Client: Which surface of the target does this minibinder cover?

Consultant: A largely hydrophobic patch of strands, loops and a short helix, with basic residues alongside, on the S1 motif domain of polyribonucleotide nucleotidyltransferase from Nostoc punctiforme. All structures and binding effects here are computed, and would take experiments to confirm.

Client: The target sequence is: GDVYAGRITRIIPIGAFVEFLPGKEGMIHISQLADYRVGKVEDEVAVGDEVIIKVREIDNKGRINLTRL

The 77-residue starting binder, our first reference, is: SNLEKKMKAFFKSAVEKGFDQVPDKEDEILKEFVISMIDYMIDDDDKELKKELKKAVKKDPSAVRKLFKEVVKEHNQ

Modelled complex:
Amino acid sequence: GDVYAGRITRIIPIGAFVEFLPGKEGMIHISQLADYRVGKVEDEVAVGDEVIIKVREIDNKGRINLTRL
Amino acid sequence: SNLEKKMKAFFKSAVEKGFDQVPDKEDEILKEFVISMIDYMIDDDDKELKKELKKAVKKDPSAVRKLFKEVVKEHNQ
């Protein structure tokens, strides 16, 4: 899939939301933040961080799942 | 039970979509993690389902952790 530069907009226990195009938001699941086991999302990223991500999947509800791997 | 079946179906759907990390830490951390999954993955239209599943994880987080681990294991077979 396509690679985007995005910005972290919100952090929740299971992942981090990223705006990667105007009006387009997806989420990086905690397992997709690093190639090692991440215990807490906030240990790896913070709101406002720029991240490079790729779209993993768009589900049947239109939720965009992202990866940093 | 019917509630166990609903929770198992929820975890099956979540794991299929890549939400397959089970917290190893305290029951409080598991509760927060699973509640976050429920809020993210179940539409607000299904408020009663959300409420039921959240109540189940609050009532017996150990049982929910065991069920979540079982679903992840089954998915990987």
């Amino acid at each position: 899939g396509d690679v985007y530069a995005g910005r972290i907009t919100r952090i929740i226990p299971i992942g981090a939301f990223v705006e990667f195009l105007p009006g387009k938001e997806g989420m990086i699941h905690i397992s997709q933040l690093a190639d090692y086991r991440v215990g807490k999302v906030e240990d790896e990223v913070a709101v406002g961080d720029e991240v490079i991500i790729k779209v993993r999947e768009i589900d049947n509800k239109g939720r965009i799942n992202l990866t940093r791997l | 039970s019917n509630l166990e079946k609903k929770m198992k179906a929820f975890f099956k759907s979540a794991v299929e979509k890549g939400f397959d990390q089970v917290p190893d830490k305290e029951d409080e951390i598991l509760k927060e993690f699973v509640i976050s999954m429920i809020d993210y993955m179940i539409d607000d239209d299904d408020k009663e389902l959300k409420k039921e599943l959240k109540k189940a994880v609050k009532k017996d987080p150990s049982a929910v952790r065991k069920l979540f681990k079982e679903v992840v294991k089954e998915h990987n077979q």

What does the binder substitution F19D do?

Consultant: F19, in a binder loop, rests against target I14, M27 and H29. Computed binding goes down with aspartate, and no reliable pose emerges. A small, charged group is probably a poor replacement for a ring on this mostly nonpolar surface.

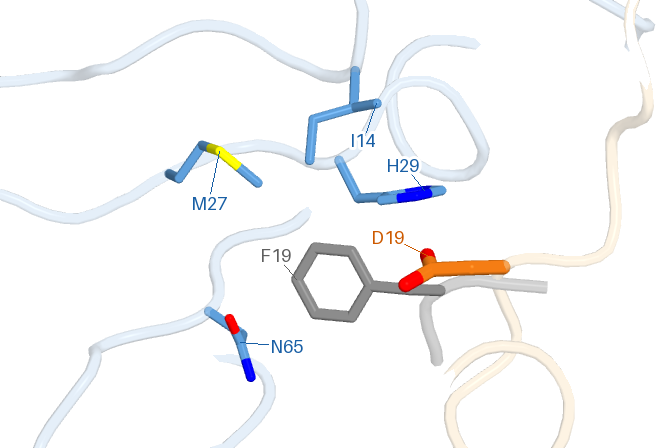
F19D, with the old side chain gray, the new one orange, and target I14, M27, H29 and N65 blue. Here and below, any dashes link polar atoms that lie close in one sampled model; a bond that most other predictions lack is treated as absent in the text.

Client: And F33Y?

Consultant: F33, on the binder's second helix, lies against target P13, I14 and I30. Tyrosine scores far below the reference, leaving the binder's placement uncertain. Those nonpolar neighbours may offer the added hydroxyl neither room nor a partner.

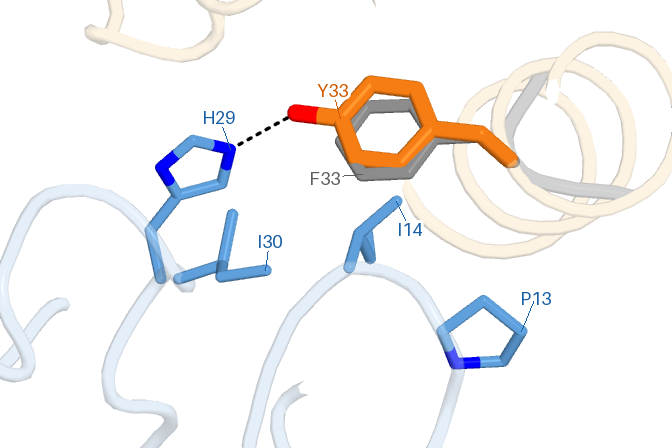
F33Y beside target P13, I14, H29 and I30.

Client: What about reversing a charge with K17E?

Consultant: K17, on the binder's first helix, sits near the similarly positive target R63. Computed binding is about level, so K17 stays. Glutamate hydrogen-bonds to target N65 but approaches the negative E57 and D59, while binder Q21 trades its contacts for one with target S31. The gains and losses may cancel.

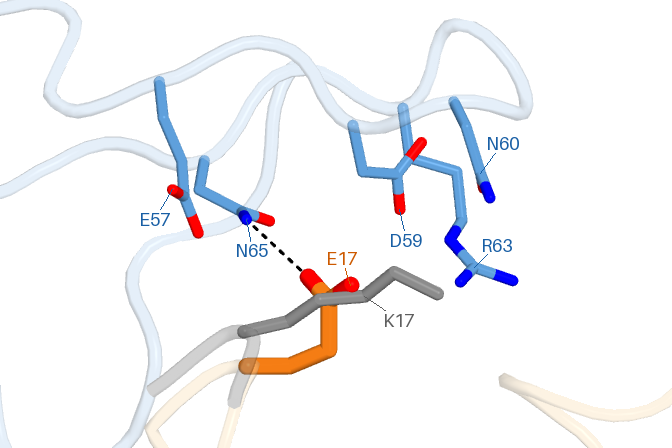
K17E among target E57, D59, N60, R63 and N65.

Client: How does D24A fare?

Consultant: Binder loop residue D24 forms a salt bridge with target R37. Alanine comes out behind in the prediction. It has no dependable pose, plausibly because the charge pairing is gone.

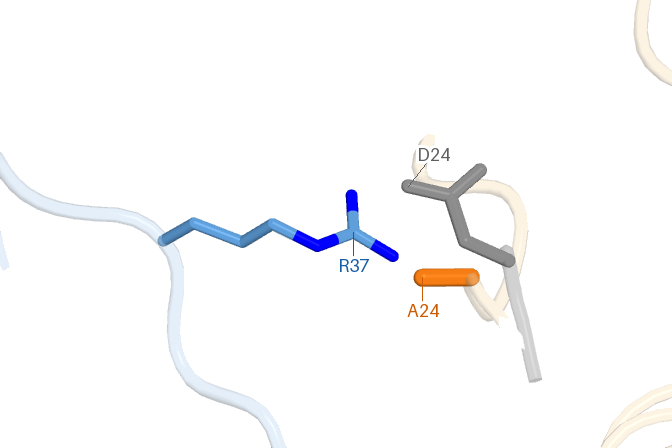
D24A with target R37.

Client: And D24Q?

Consultant: This replaces the same salt-bridging aspartate with a neutral amide. It scores below the reference. Glutamine only grazes target R37, suggesting that polarity alone cannot replace the negative charge.

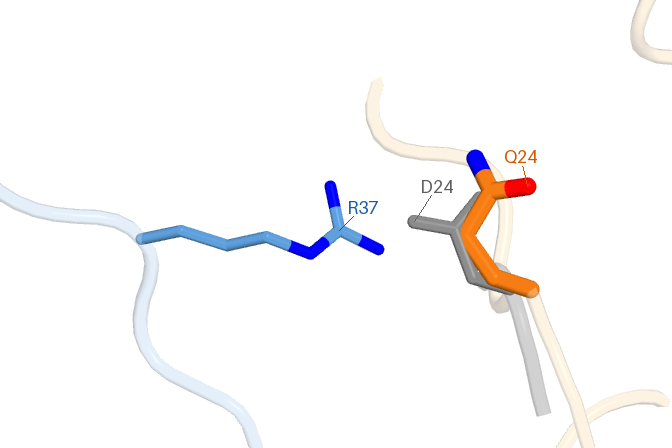
D24Q with target R37.

Client: What happens with M37F?

Consultant: M37, on the binder's second helix, touches target I14. Computed binding goes down sharply, and the complex is poorly defined. A rigid ring may not fit where flexible methionine does.

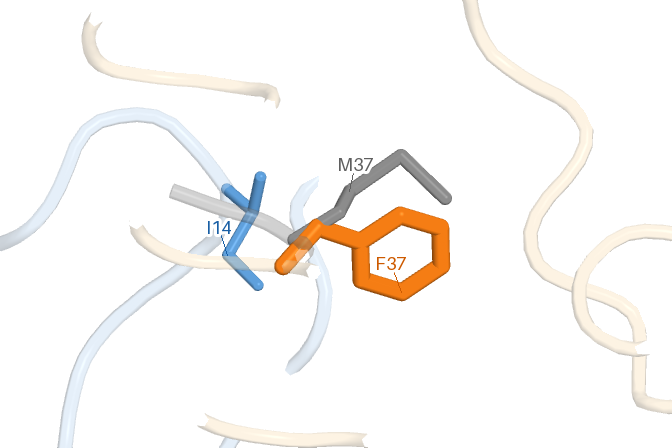
M37F next to target I14.

Client: What about F33L?

Consultant: Leucine replaces the ring that meets target P13, I14 and I30. It comes out far behind in the prediction, without a trustworthy pose. Being hydrophobic seems insufficient here: phenylalanine's reach and flat face probably matter.

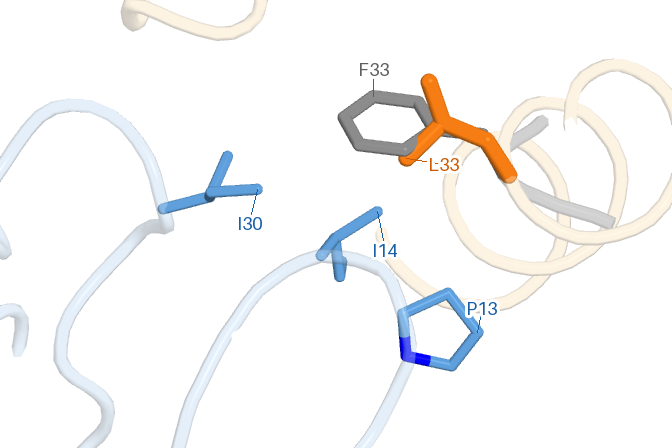
F33L beside target P13, I14 and I30.

Client: How does the S36E trial go?

Consultant: S36, on the binder's second helix, sits against target P13 and I14. Glutamate scores far below the reference. Its contacts are uncertain, but a longer, charged side chain would likely be hard to bury against those nonpolar residues.

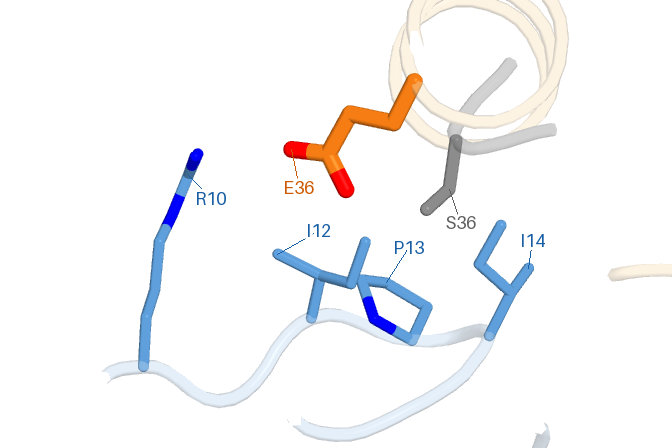
S36E near target R10, I12, P13 and I14.

Client: And M41L?

Consultant: M41, on the same helix, hydrogen-bonds through its backbone to target R63. Computed binding goes up, making M41L the reference. Leucine keeps that bond and adds nothing, so the contacts don't explain the gain.

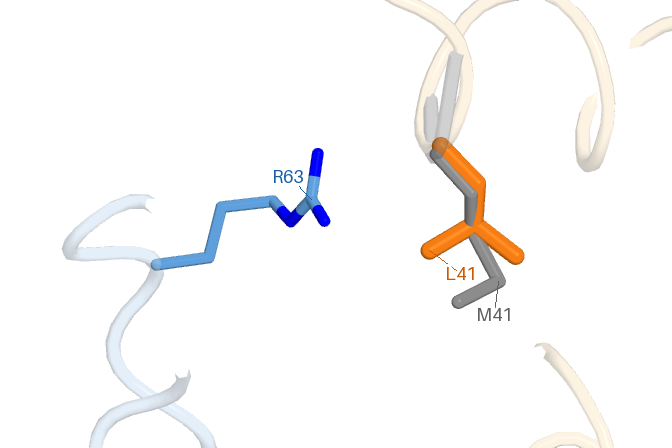
M41L with target R63.

Client: What does S36W do on that background?

Consultant: Tryptophan replaces the small serine beside target P13 and I14. Computed binding goes down steeply, with no settled pose. Since glutamate also fares badly, limited space is a likely cause.

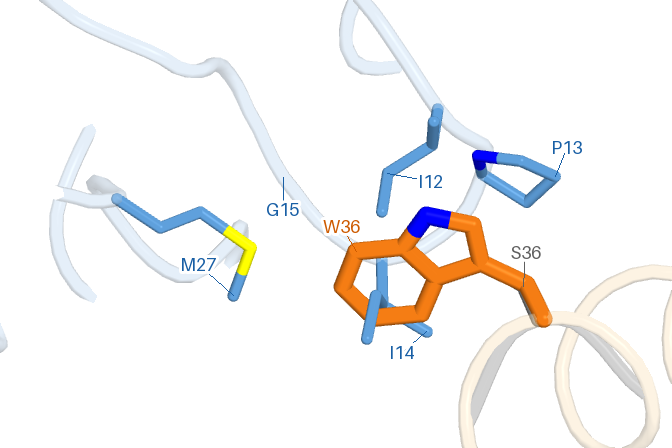
S36W overlaid on the reference pose, with target I12, P13, I14, G15 and M27.

Client: What about F19Y?

Consultant: This adds a hydroxyl to the ring touching target I14, M27 and H29. It comes out ahead in the prediction, and the reference becomes F19Y/M41L. Tyrosine stays against H29, gives up I14 and M27, and hydrogen-bonds to target N65. Keeping a ring while gaining a polar partner may be what separates it from aspartate.

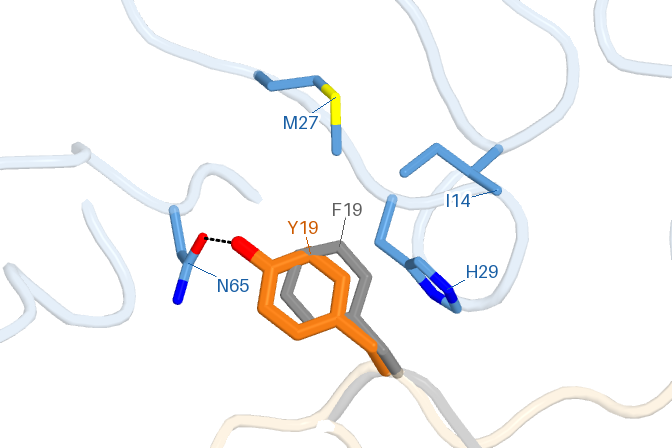
F19Y among target I14, M27, H29 and N65.

Client: And Q21Y?

Consultant: Binder loop residue Q21 leans on target I30 and R37 and hydrogen-bonds to the backbone of target V38. Tyrosine scores above the reference, which becomes F19Y/Q21Y/M41L. The same contacts persist, so perhaps the broader, stiffer side chain fills the site more snugly.

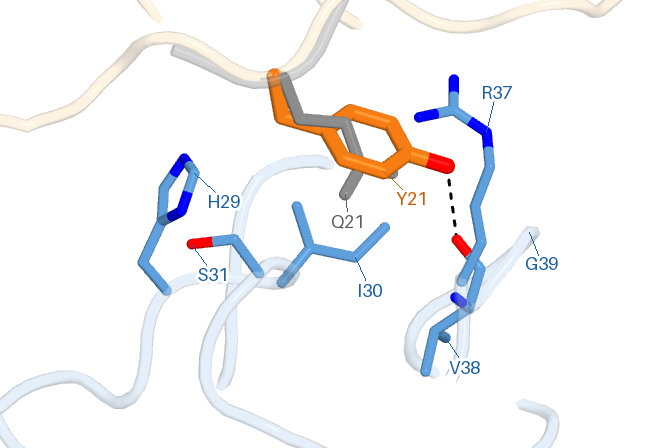
Q21Y with target H29, I30, S31, R37, V38 and G39.

Client: How does F33W fare?

Consultant: It enlarges the ring facing target P13, I14 and I30. The variant comes out far behind in the prediction and cannot be placed reliably. Taken with tyrosine and leucine, this suggests a site closely matched to phenylalanine's shape.

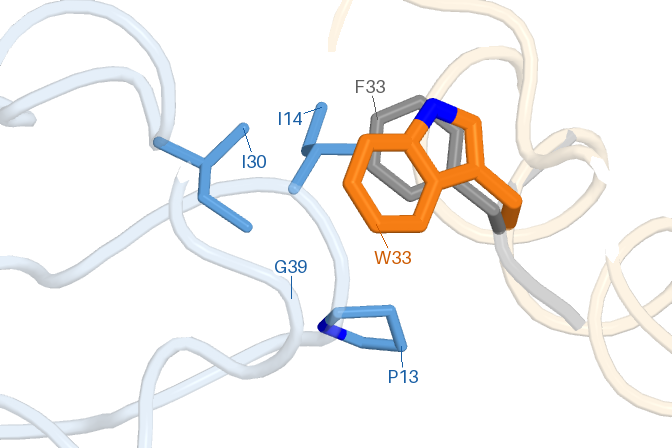
F33W beside target P13, I14, I30 and G39.

Client: What happens with L30I?

Consultant: Binder L30, on the second helix, makes no lasting contact with the target. Computed binding goes up, so L30I joins the reference. Isoleucine makes none either, but binder Y21 gains a hydrogen bond to target R37. The different branching may adjust the binder's own packing and shift that loop.

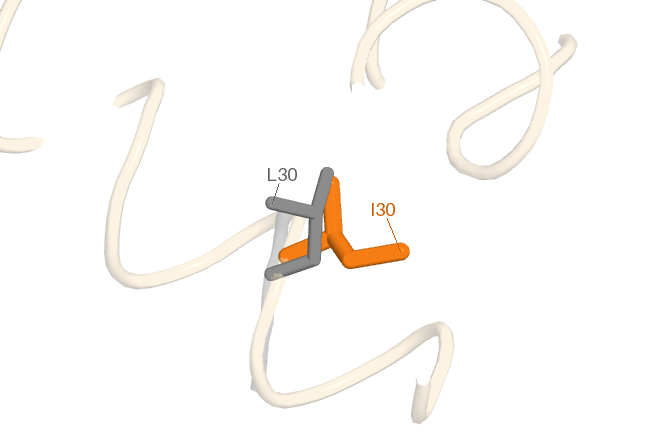
L30I, with no target residue near enough to draw.

Client: And G18S?

Consultant: G18, in the binder loop, just brushes target H29. Serine scores far below the reference and yields no clear pose. So light a contact explains little; the loop may need a backbone turn that glycine adopts most easily, or lack room for a side chain.

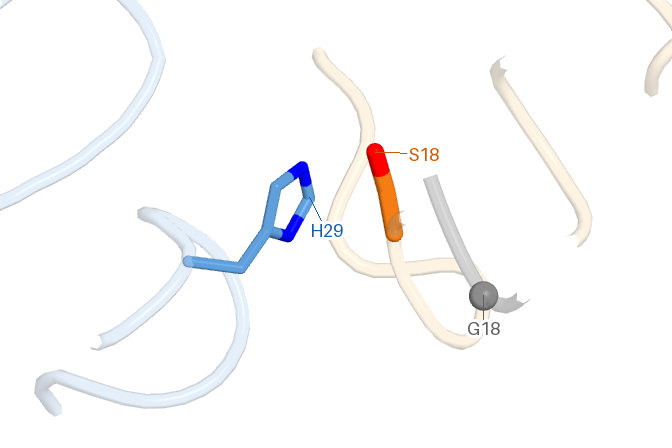
G18S overlaid on the reference pose, with target H29.

Client: What does Y40D do?

Consultant: Y40, on the binder's second helix, spans target I14, F17, M27 and R63, and its backbone hydrogen-bonds to R63. Computed binding goes down by a wide margin, and the arrangement becomes uncertain. Aspartate probably strips away broad hydrophobic contact and puts a charge in its place.

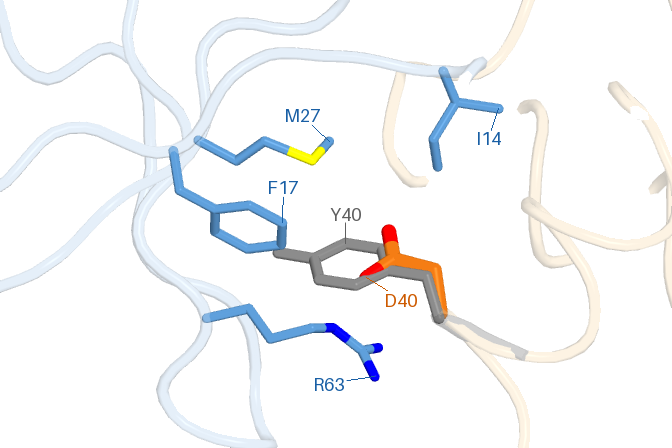
Y40D overlaid on the reference pose, with target I14, F17, M27 and R63.

Client: Which design is best overall?

Consultant: F19Y/Q21Y/L30I/M41L, which scores far above the start and has a confidently predicted interface. Its sequence is: SNLEKKMKAFFKSAVEKGYDYVPDKEDEIIKEFVISMIDYLIDDDDKELKKELKKAVKKDPSAVRKLFKEVVKEHNQ

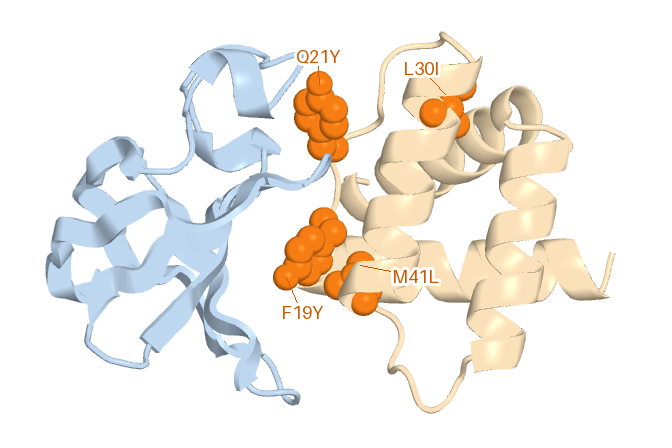
The whole final complex, with the target pale blue, the binder pale orange and the substituted side chains as orange spheres.

Client: So what does this target want from a binder?

Consultant: The predictions favor two aromatic anchors on the binder's second helix: phenylalanine at 33 against target P13, I14 and I30, and tyrosine at 40 across target I14, F17, M27 and R63. Between them, they favor a small serine at 36 and methionine over phenylalanine at 37.

In the binder loop, they favor glycine at 18, tyrosine at 19 to reach target H29 and N65, and tyrosine at 21 to meet target I30, R37 and the V38 backbone. Aspartate at 24 pairs with target R37. Binder D43 likewise pairs with target K61, though no trial tests it. Isoleucine at binder position 30 and leucine at 41 also help, possibly indirectly.

The changes to avoid in the binder, by these predictions, are swapping the rings at 19 or 40 for aspartate, reshaping F33 even modestly, adding bulk at 18, 36 or 37, and removing the charge at 24.